Designing an antibody Fv against connector enhancer of kinase suppressor of ras 3-like

The target is camelid connector enhancer of kinase suppressor of ras 3-like, possibly a single domain of it: MAQSFRLFQGDPTVTSSPTEVRAWIEELDYSFLVYGEKFERAEINGEKLHDITRQKLNELGIIRTDHQDIILKAVANIYKKNKVEQQAMQREDQCVRISK

The starting binder is an antibody Fv, with chains VH and VL: VH: QVQLPESGPRLVKPSETLSLTCSVSGESISNRNNYWTWIRQHPGKGLEWIGNIDHSGSTNYSPSLKTRLTISIDTSKNQFYLRLNSATAADTAVYYCARTLIYRSRNVTLPLGIDVWGQGTTVTVSS VL: DIVMTQSPLSLPVTPGEPASISCRSSQSVLFGNVLNMLDWYLQKPGQSPQLLIYLGEVRGSGVPDRFSGSGSGTYFTLKISRVEAEDVGVYYCMQLRQTPYTFGQGTKVEIK

Predicted starting complex, target first:
Amino acid sequence: MAQSFRLFQGDPTVTSSPTEVRAWIEELDYSFLVYGEKFERAEINGEKLHDITRQKLNELGIIRTDHQDIILKAVANIYKKNKVEQQAMQREDQCVRISK
Amino acid sequence: QVQLPESGPRLVKPSETLSLTCSVSGESISNRNNYWTWIRQHPGKGLEWIGNIDHSGSTNYSPSLKTRLTISIDTSKNQFYLRLNSATAADTAVYYCARTLIYRSRNVTLPLGIDVWGQGTTVTVSS
Amino acid sequence: DIVMTQSPLSLPVTPGEPASISCRSSQSVLFGNVLNMLDWYLQKPGQSPQLLIYLGEVRGSGVPDRFSGSGSGTYFTLKISRVEAEDVGVYYCMQLRQTPYTFGQGTKVEIK
């Protein structure tokens, strides 16, 4: 197992690799350690993760509804957080342009 | 690539101390997410876990060897060590150093797999 | 101590055919009612052991898809869907549920 992907601590983005997505899912809960390979084998990158559905989770073999709920909530929170960060970066860029 | 060559005397006399060094390359021995592990394999037999040590020097020992066993770590040399006192013929084996991956979260530490093994060194205990 | 018992101890195989090895533990290796603390290793002739499976079912890095693990609690199976010549060697299961961590006695896989 490569050491480098265990150092990934941040939320995935649309450009995240399947390995980075695997690291993220495994950090959510220790019971998800058996799900990481399922995501990586299905080549779930950051873009596919952001669009993930309960049906896709079932197809991956993640059938416990309580685990599905945790994953879907975590994905939804990533999307909400990224919008807030994008808006903050846009305001910061406007501030830099004004001061010039 | 992480590599774990073992080194030390290949012949040990009975009652003397069996002493081995594992030199870790490609990774810092201070990584909190590993156990540094000793495993041995007796002639014509299976594998036996001896013990491990983490980055902080905390150890776990096989109870059958505990009274004779010391595992230690030197972070400045990136090495860890095996000492087995009062050697007997029963200690004749191939000795491996190895890396055990750990999952750590706030309240859970779990060993996962032994993903890197040294090449092994044969130690014979004989007069 | 948790005793790990493998079956069979010797397994002659024909390349291209499936193979199956079982491992039984004297106590449950289940952690937190969800994780099976069980590994599978292959020791090819003249080599050090290499990790195949951890947590009962997760393949190690670079391990081919033909290897799969299953089981829970006290009974586990390693399957090779299509044996290749490079798969010969001794297969070991290992429990990591509690110290001392213990190995099965090994299953020697060899070409008929």

The site is mostly helical. Target Tyr30 is surrounded by VH Tyr103, Val108 and Leu110 from CDR-H3 and VL Phe31, Val34 and Leu35 from CDR-L1. CDR-L2 lies against target Leu33, Val34 and Glu37, the VL framework reaches target Arg22, and VH also meets target Arg6.

Numbering is sequential along each chain. All structures and binding effects here are computed, and it would take experiments to confirm them. Each round modifies the best design so far, the incumbent, and is judged against it.

Round 1. Is VH L101P positive, negative or neutral for affinity? Result: most likely neutral, by prediction. Leu101, in CDR-H3, rests against target Arg6, whereas proline makes no lasting contact. That touch seems to be worth little, and the incumbent stays.

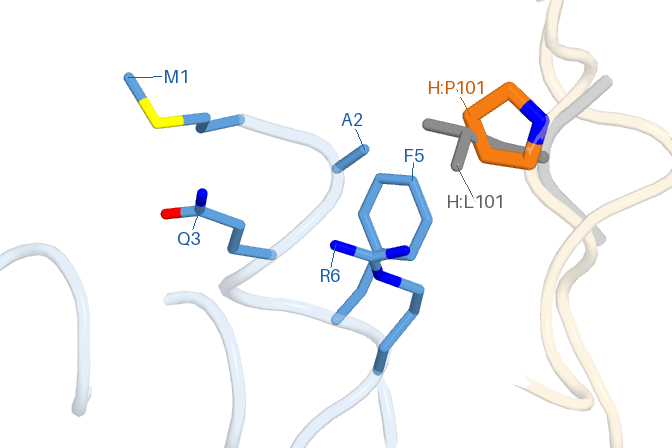
VH L101P beside target Phe5 and Arg6, with the old side chain gray, the new one orange and target residues blue. Dashes in these pictures mark polar contacts in a single prediction; the text counts only contacts that most of the models share.

Round 2. After VH L101F, how well does the Fv bind? Result: it is predicted to bind about as well as before. Phenylalanine also gives up target Arg6. Elsewhere, VH Leu112 gains contact with target Leu33, while VH Tyr103 loses its hydrogen bond to the backbone of target Glu26. These changes may offset each other, and the replacement is not kept.

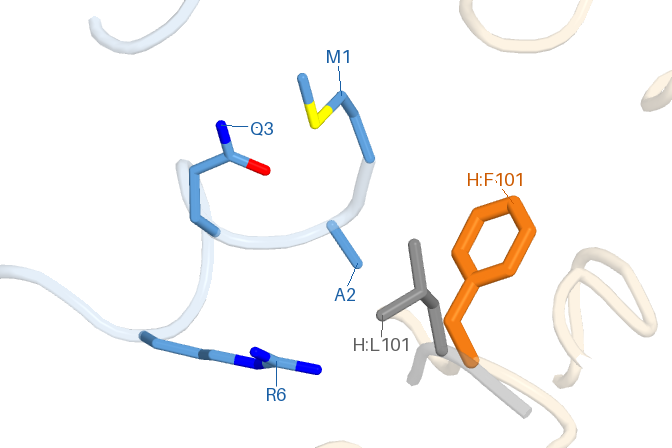
VH L101F with target Ala2, Gln3 and Arg6.

Round 3. Does VL R59N tend to improve or spoil binding? Result: it tends to spoil predicted binding. Arg59, in CDR-L2, lies against target Glu37 and holds it through a salt bridge and a backbone hydrogen bond, despite the like charge of target Arg41 nearby. Asparagine only grazes Glu37, probably because it is too short to engage the carboxylate. Arginine stays.

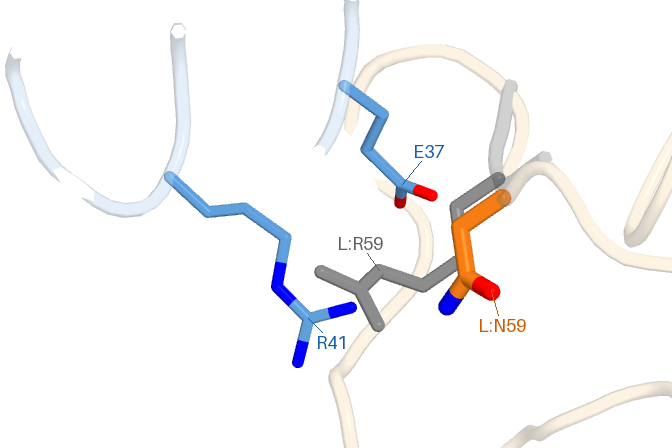
VL R59N with target Glu37 and Arg41.

Round 4. How does VH Y103W rate for affinity: positive, negative or neutral? Result: positive, the prediction suggests. Tryptophan preserves this CDR-H3 position's hydrogen bond to the target Glu26 backbone and its packing against target Tyr30 and Leu33, and extends to target Asp29. VH Leu101 also picks up target Ala2. The broader ring plausibly covers more of the helix without sacrificing the polar contact. This design becomes the incumbent.

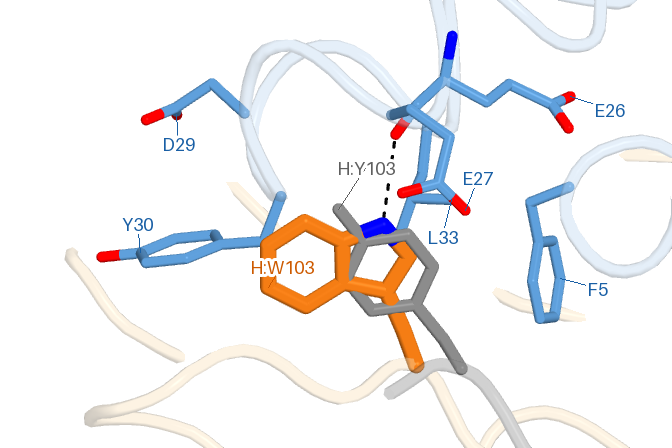
VH Y103W with target Glu26, Asp29, Tyr30 and Leu33.

Round 5. How well does the Fv bind after VL V34H? Result: probably about as well as before, as modelled. The CDR-L1 valine touches target Tyr30 and Ser31. Histidine instead meets target Ser31, Val34, Tyr35 and His67, hydrogen bonding to Tyr35 and the Ser31 backbone. VL Leu35 gains target Val34, and VH Leu101 loses target Ala2. The new bonds may merely repay the cost of stripping water from polar groups. The incumbent stands.

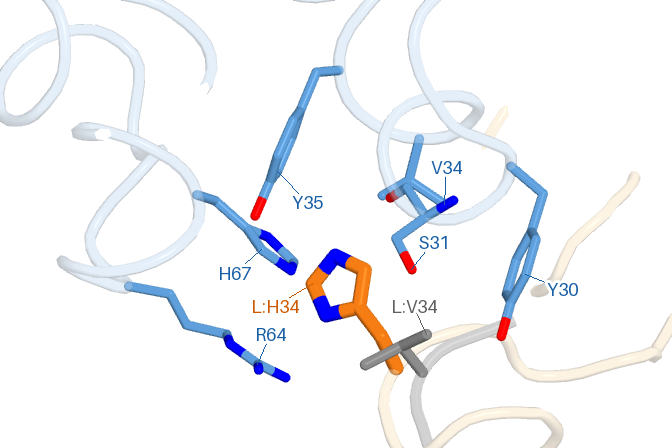
VL V34H with target Tyr30, Ser31, Val34, Tyr35 and His67.

Round 6. Do VH N34L and L101Y, with VL F31L and R59I, improve or spoil binding? Result: they are predicted to spoil it badly. VH Leu34 lacks asparagine's hydrogen bond to target Arg6, and VH position 101 trades target Ala2 for Phe5. VL Leu31 and VH Val108 lose hold of target Tyr30, while VL Ile59 only brushes target Glu37 and Arg41. A looser grip on Tyr30 and Glu37 is a plausible cause, but no single replacement can be blamed. None is kept.

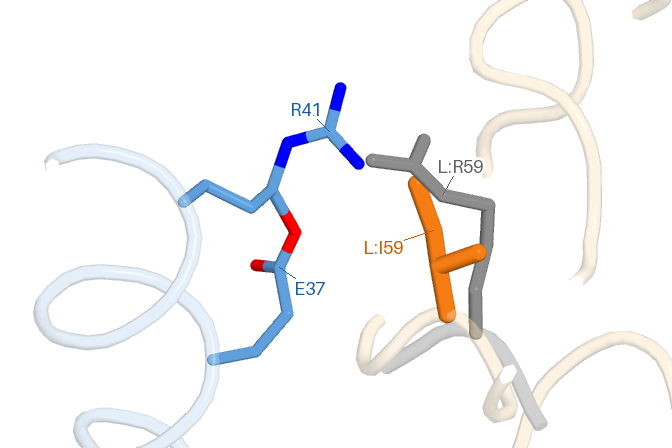
VL R59I with target Glu37 and Arg41.

Round 7. Is VH L110Y positive, negative or neutral for affinity? Result: strongly negative, by prediction. Leu110, in CDR-H3, sits against target Tyr30. With tyrosine there, the complex cannot be modelled reliably, so there are no new contacts to interpret. Crowding by the larger ring is one possibility. Leucine stays.

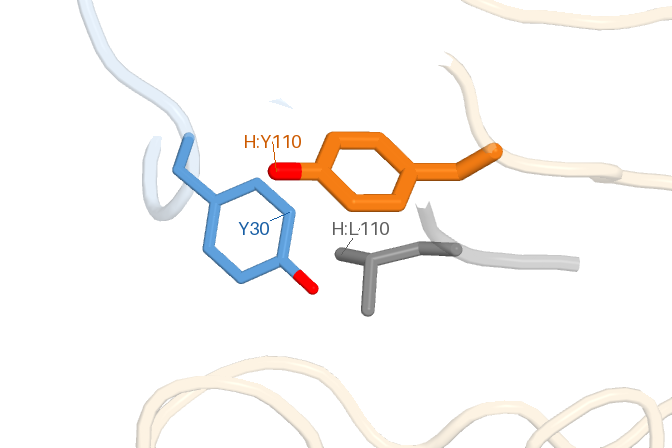
VH L110Y with target Tyr30.

Round 8. After VL Y54D, how well does the Fv bind? Result: it is expected to bind far less well. Framework Tyr54 hydrogen bonds to target Arg22. Aspartate has a complementary charge but finds no stable partner, presumably for lack of reach. VH Leu101 also loses target Ala2. New contacts, VL Leu35 against target Leu33 and a salt bridge from VL Asp65 to target Arg41, do not compensate. The incumbent holds.

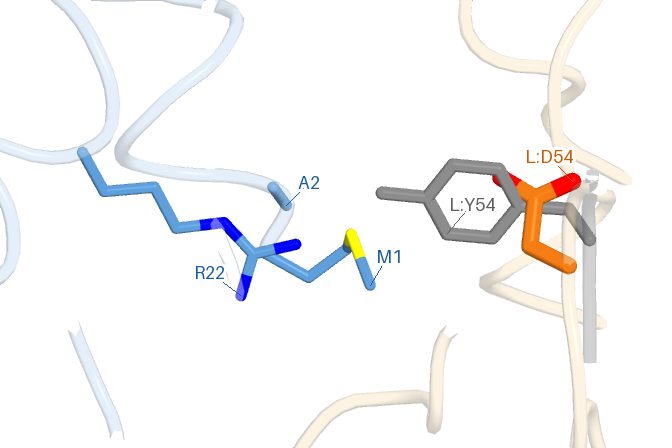
VL Y54D with target Met1, Ala2 and Arg22.

Round 9. Does VH L101N tend to help or harm binding? Result: it seems to do neither in the computation. Leucine touches target Ala2 in the incumbent, while asparagine just skims target Arg6. The Fv shifts on the target, and VH Glu27 meets target Phe5. Position 101 again looks tolerant, and the incumbent is unchanged.

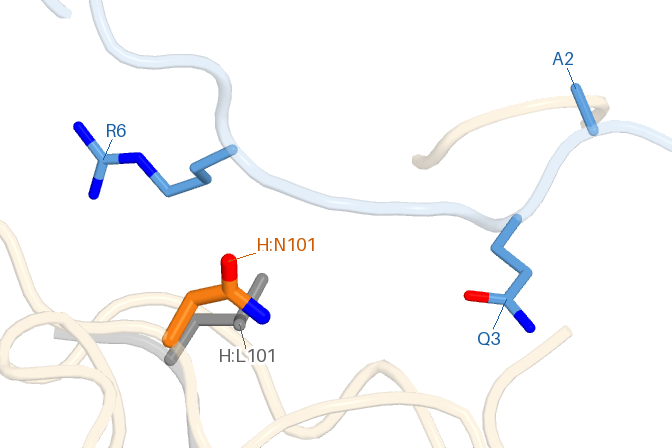
VH L101N with target Ala2, Gln3 and Arg6.

Round 10. Does VL G32D count as positive, negative or neutral for affinity? Result: most likely positive, as computed. Glycine in CDR-L1 hardly reaches target Tyr30, whereas aspartate both presses against it and hydrogen bonds to it, although VL Val34 loses its own Tyr30 contact. The gain plausibly comes from giving the tyrosine a polar partner among largely nonpolar neighbours. This is the new incumbent.

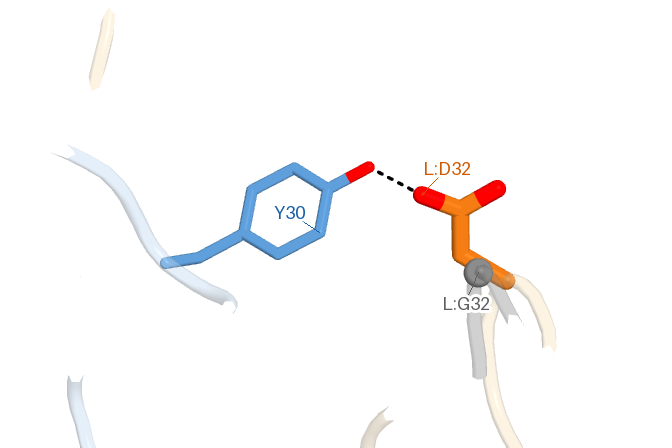
VL G32D with target Tyr30.

Round 11. How well does the Fv bind after VH L101F and L112N plus VL Y54E and R59Y? Result: far less well, the prediction says. In the incumbent, VH Leu101 touches target Gln3 and Arg6, VH Leu112 covers target Phe5 and Leu33, and VL Tyr54 and Arg59 bond to target Arg22 and Glu37, respectively. The variant yields no trustworthy bound arrangement. Disturbing several anchors at once may be responsible, and the set is dropped.

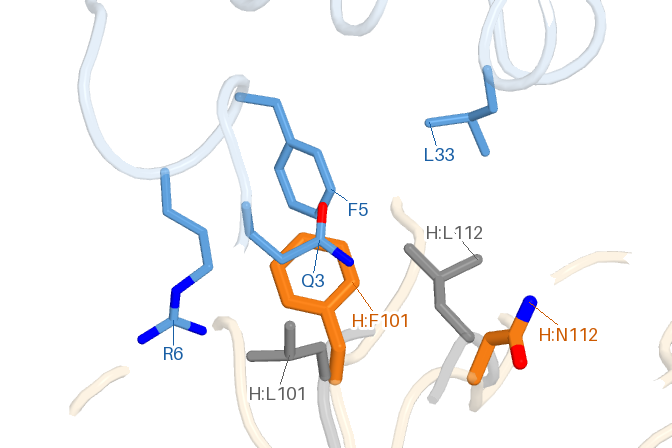
VH L101F and L112N, laid onto the earlier design's pose, with target Gln3, Phe5, Arg6 and Leu33.

Round 12. Do VH R99Q and VL D32N, R59M and S61Y together improve or spoil binding? Result: they tend to spoil modelled binding. VH Gln99 removes a positive charge near target Arg6, and VL Asn32 retains the hydrogen bond and packing with target Tyr30. VL Met59 keeps the backbone bond and packing at target Glu37 but cannot form the salt bridge. VL Tyr61 still touches target Met1 but loses serine's packing and hydrogen bond at target Ala2. The lost polar interactions may matter, though their shares are unknown. The incumbent stays.

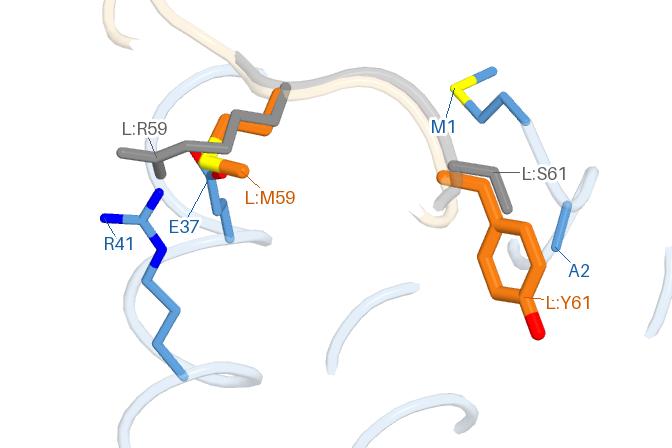
VL R59M and S61Y with target Met1, Ala2, Glu37 and Arg41.

Round 13. Are VH N33G and L101P with VL E57Q and R59H positive, negative or neutral for affinity? Result: positive as a group, by prediction. VH Gly33 loses a backbone hydrogen bond to target Arg6, and VH Pro101 releases target Gln3 and Arg6. VL Gln57 touches target Val34 as glutamate does, and VL Val34 regains target Tyr30. VL His59 keeps the packing and backbone bond at target Glu37, exchanging the salt bridge for a hydrogen bond. Histidine may satisfy Glu37 while easing repulsion from target Arg41, but its effect is not isolated. All four replacements enter the incumbent.

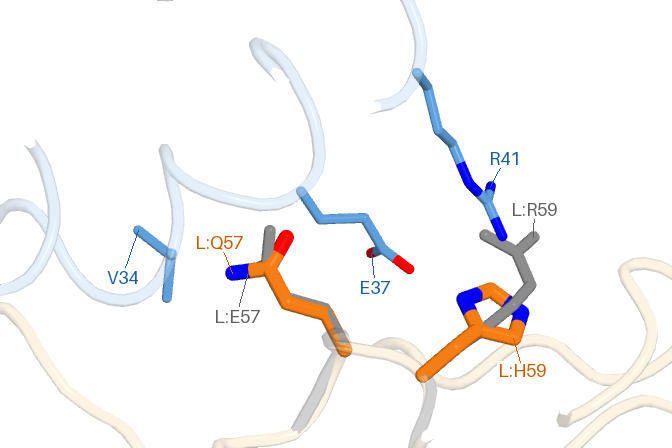
VL R59H and E57Q with target Val34, Glu37 and Arg41.

Round 14. After VL R97L, how well does the Fv bind? Result: predicted binding is about the same. Neither arginine nor leucine at this CDR-L3 position stays in contact with the target, which probably explains why losing the charge matters so little. Arginine is retained.

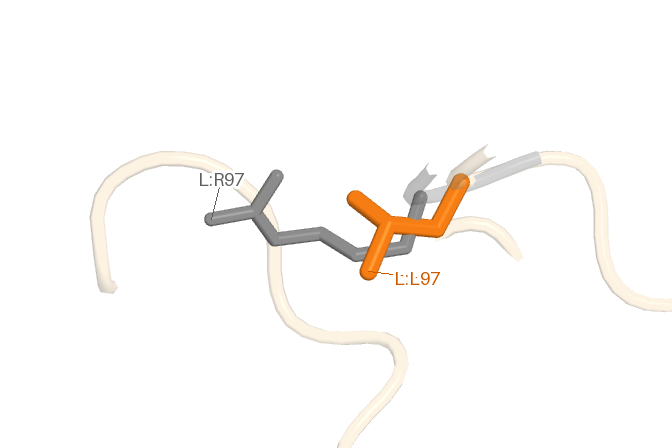
VL R97L, with no target residue close enough to draw.

Round 15. Does VL F31Y tend to improve or spoil binding? Result: apparently neither, as modelled. Both rings lie against target Tyr30 from CDR-L1, although the Fv settles differently. The added hydroxyl gains no hydrogen bond to the target, suggesting that the ring does the work. The incumbent keeps phenylalanine.

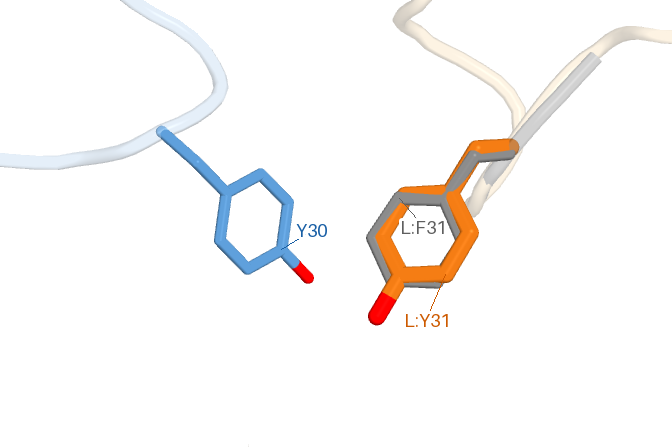
VL F31Y with target Tyr30.

Round 16. Is VH L110F positive, negative or neutral for affinity? Result: most likely negative, by prediction. Phenylalanine keeps leucine's contact with target Tyr30 and adds target Leu33, but VH Leu112 loses Leu33 and VH Trp103 loses target Asp29. An aromatic ring here appears to displace its neighbours, which would also fit the tyrosine result. Leucine stays.

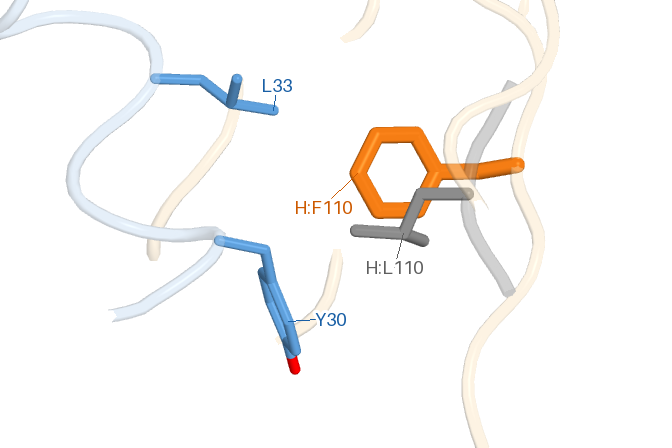
VH L110F with target Tyr30 and Leu33.

Round 17. How well does the Fv bind after VH V108Y and D115S plus VL D32E and L55F? Result: it is predicted to bind far less well. VH Tyr108 still touches target Tyr30, and VH position 115 has no lasting target contact either way. VL Glu32 rests against Tyr30 without aspartate's hydrogen bond, and VL Phe55 keeps target Leu33 but loses target Val34. VL Leu35 switches from Tyr30 to Leu33, which VH Leu112 releases. Added bulk may upset a close fit, but the causes cannot be separated. The set is discarded.

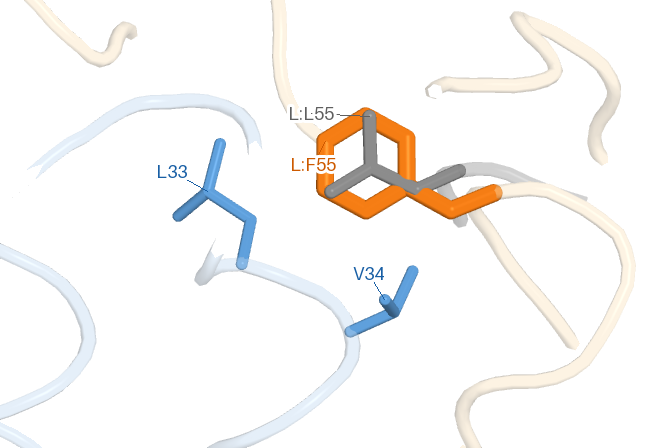
VL L55F with target Leu33 and Val34.

The best design overall comes from round 13 and is predicted to bind far better than the start, with a confidently modelled interface. Its sequence is: VH: QVQLPESGPRLVKPSETLSLTCSVSGESISNRGNYWTWIRQHPGKGLEWIGNIDHSGSTNYSPSLKTRLTISIDTSKNQFYLRLNSATAADTAVYYCARTPIWRSRNVTLPLGIDVWGQGTTVTVSS VL: DIVMTQSPLSLPVTPGEPASISCRSSQSVLFDNVLNMLDWYLQKPGQSPQLLIYLGQVHGSGVPDRFSGSGSGTYFTLKISRVEAEDVGVYYCMQLRQTPYTFGQGTKVEIK

It carries VH N33G, L101P and Y103W, and VL G32D, E57Q and R59H.

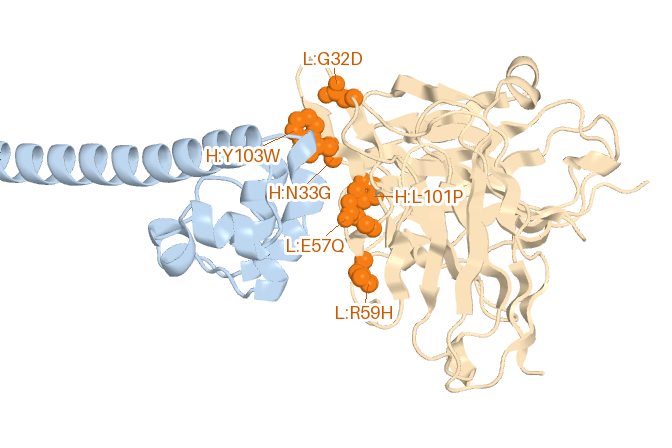
The whole final complex, with the target pale blue, the binder pale orange and side chains that differ from the start as orange spheres.

The predictions favor a binder that wraps target Tyr30 and the neighbouring Leu33 and Val34 in well-fitted, mostly nonpolar side chains. That means tryptophan at VH 103, leucine at VH 110 and an aromatic ring at VL 31, supported by aliphatic residues at VH 108 and 112 and VL 34, 35, 55 and 58.

Around this patch, they favor polar groups with suitable reach: aspartate at VL 32 for target Tyr30, tyrosine at VL 54 for target Arg22, and histidine or arginine at VL 59 for target Glu37. VL Asp65 adds a salt bridge to target Arg41. VH 101 is permissive, and contact with target Arg6 appears dispensable. The changes to avoid, by these predictions, are aromatic bulk at VH 110 and short side chains at VL 54 or 59 that leave their charged partners out of reach.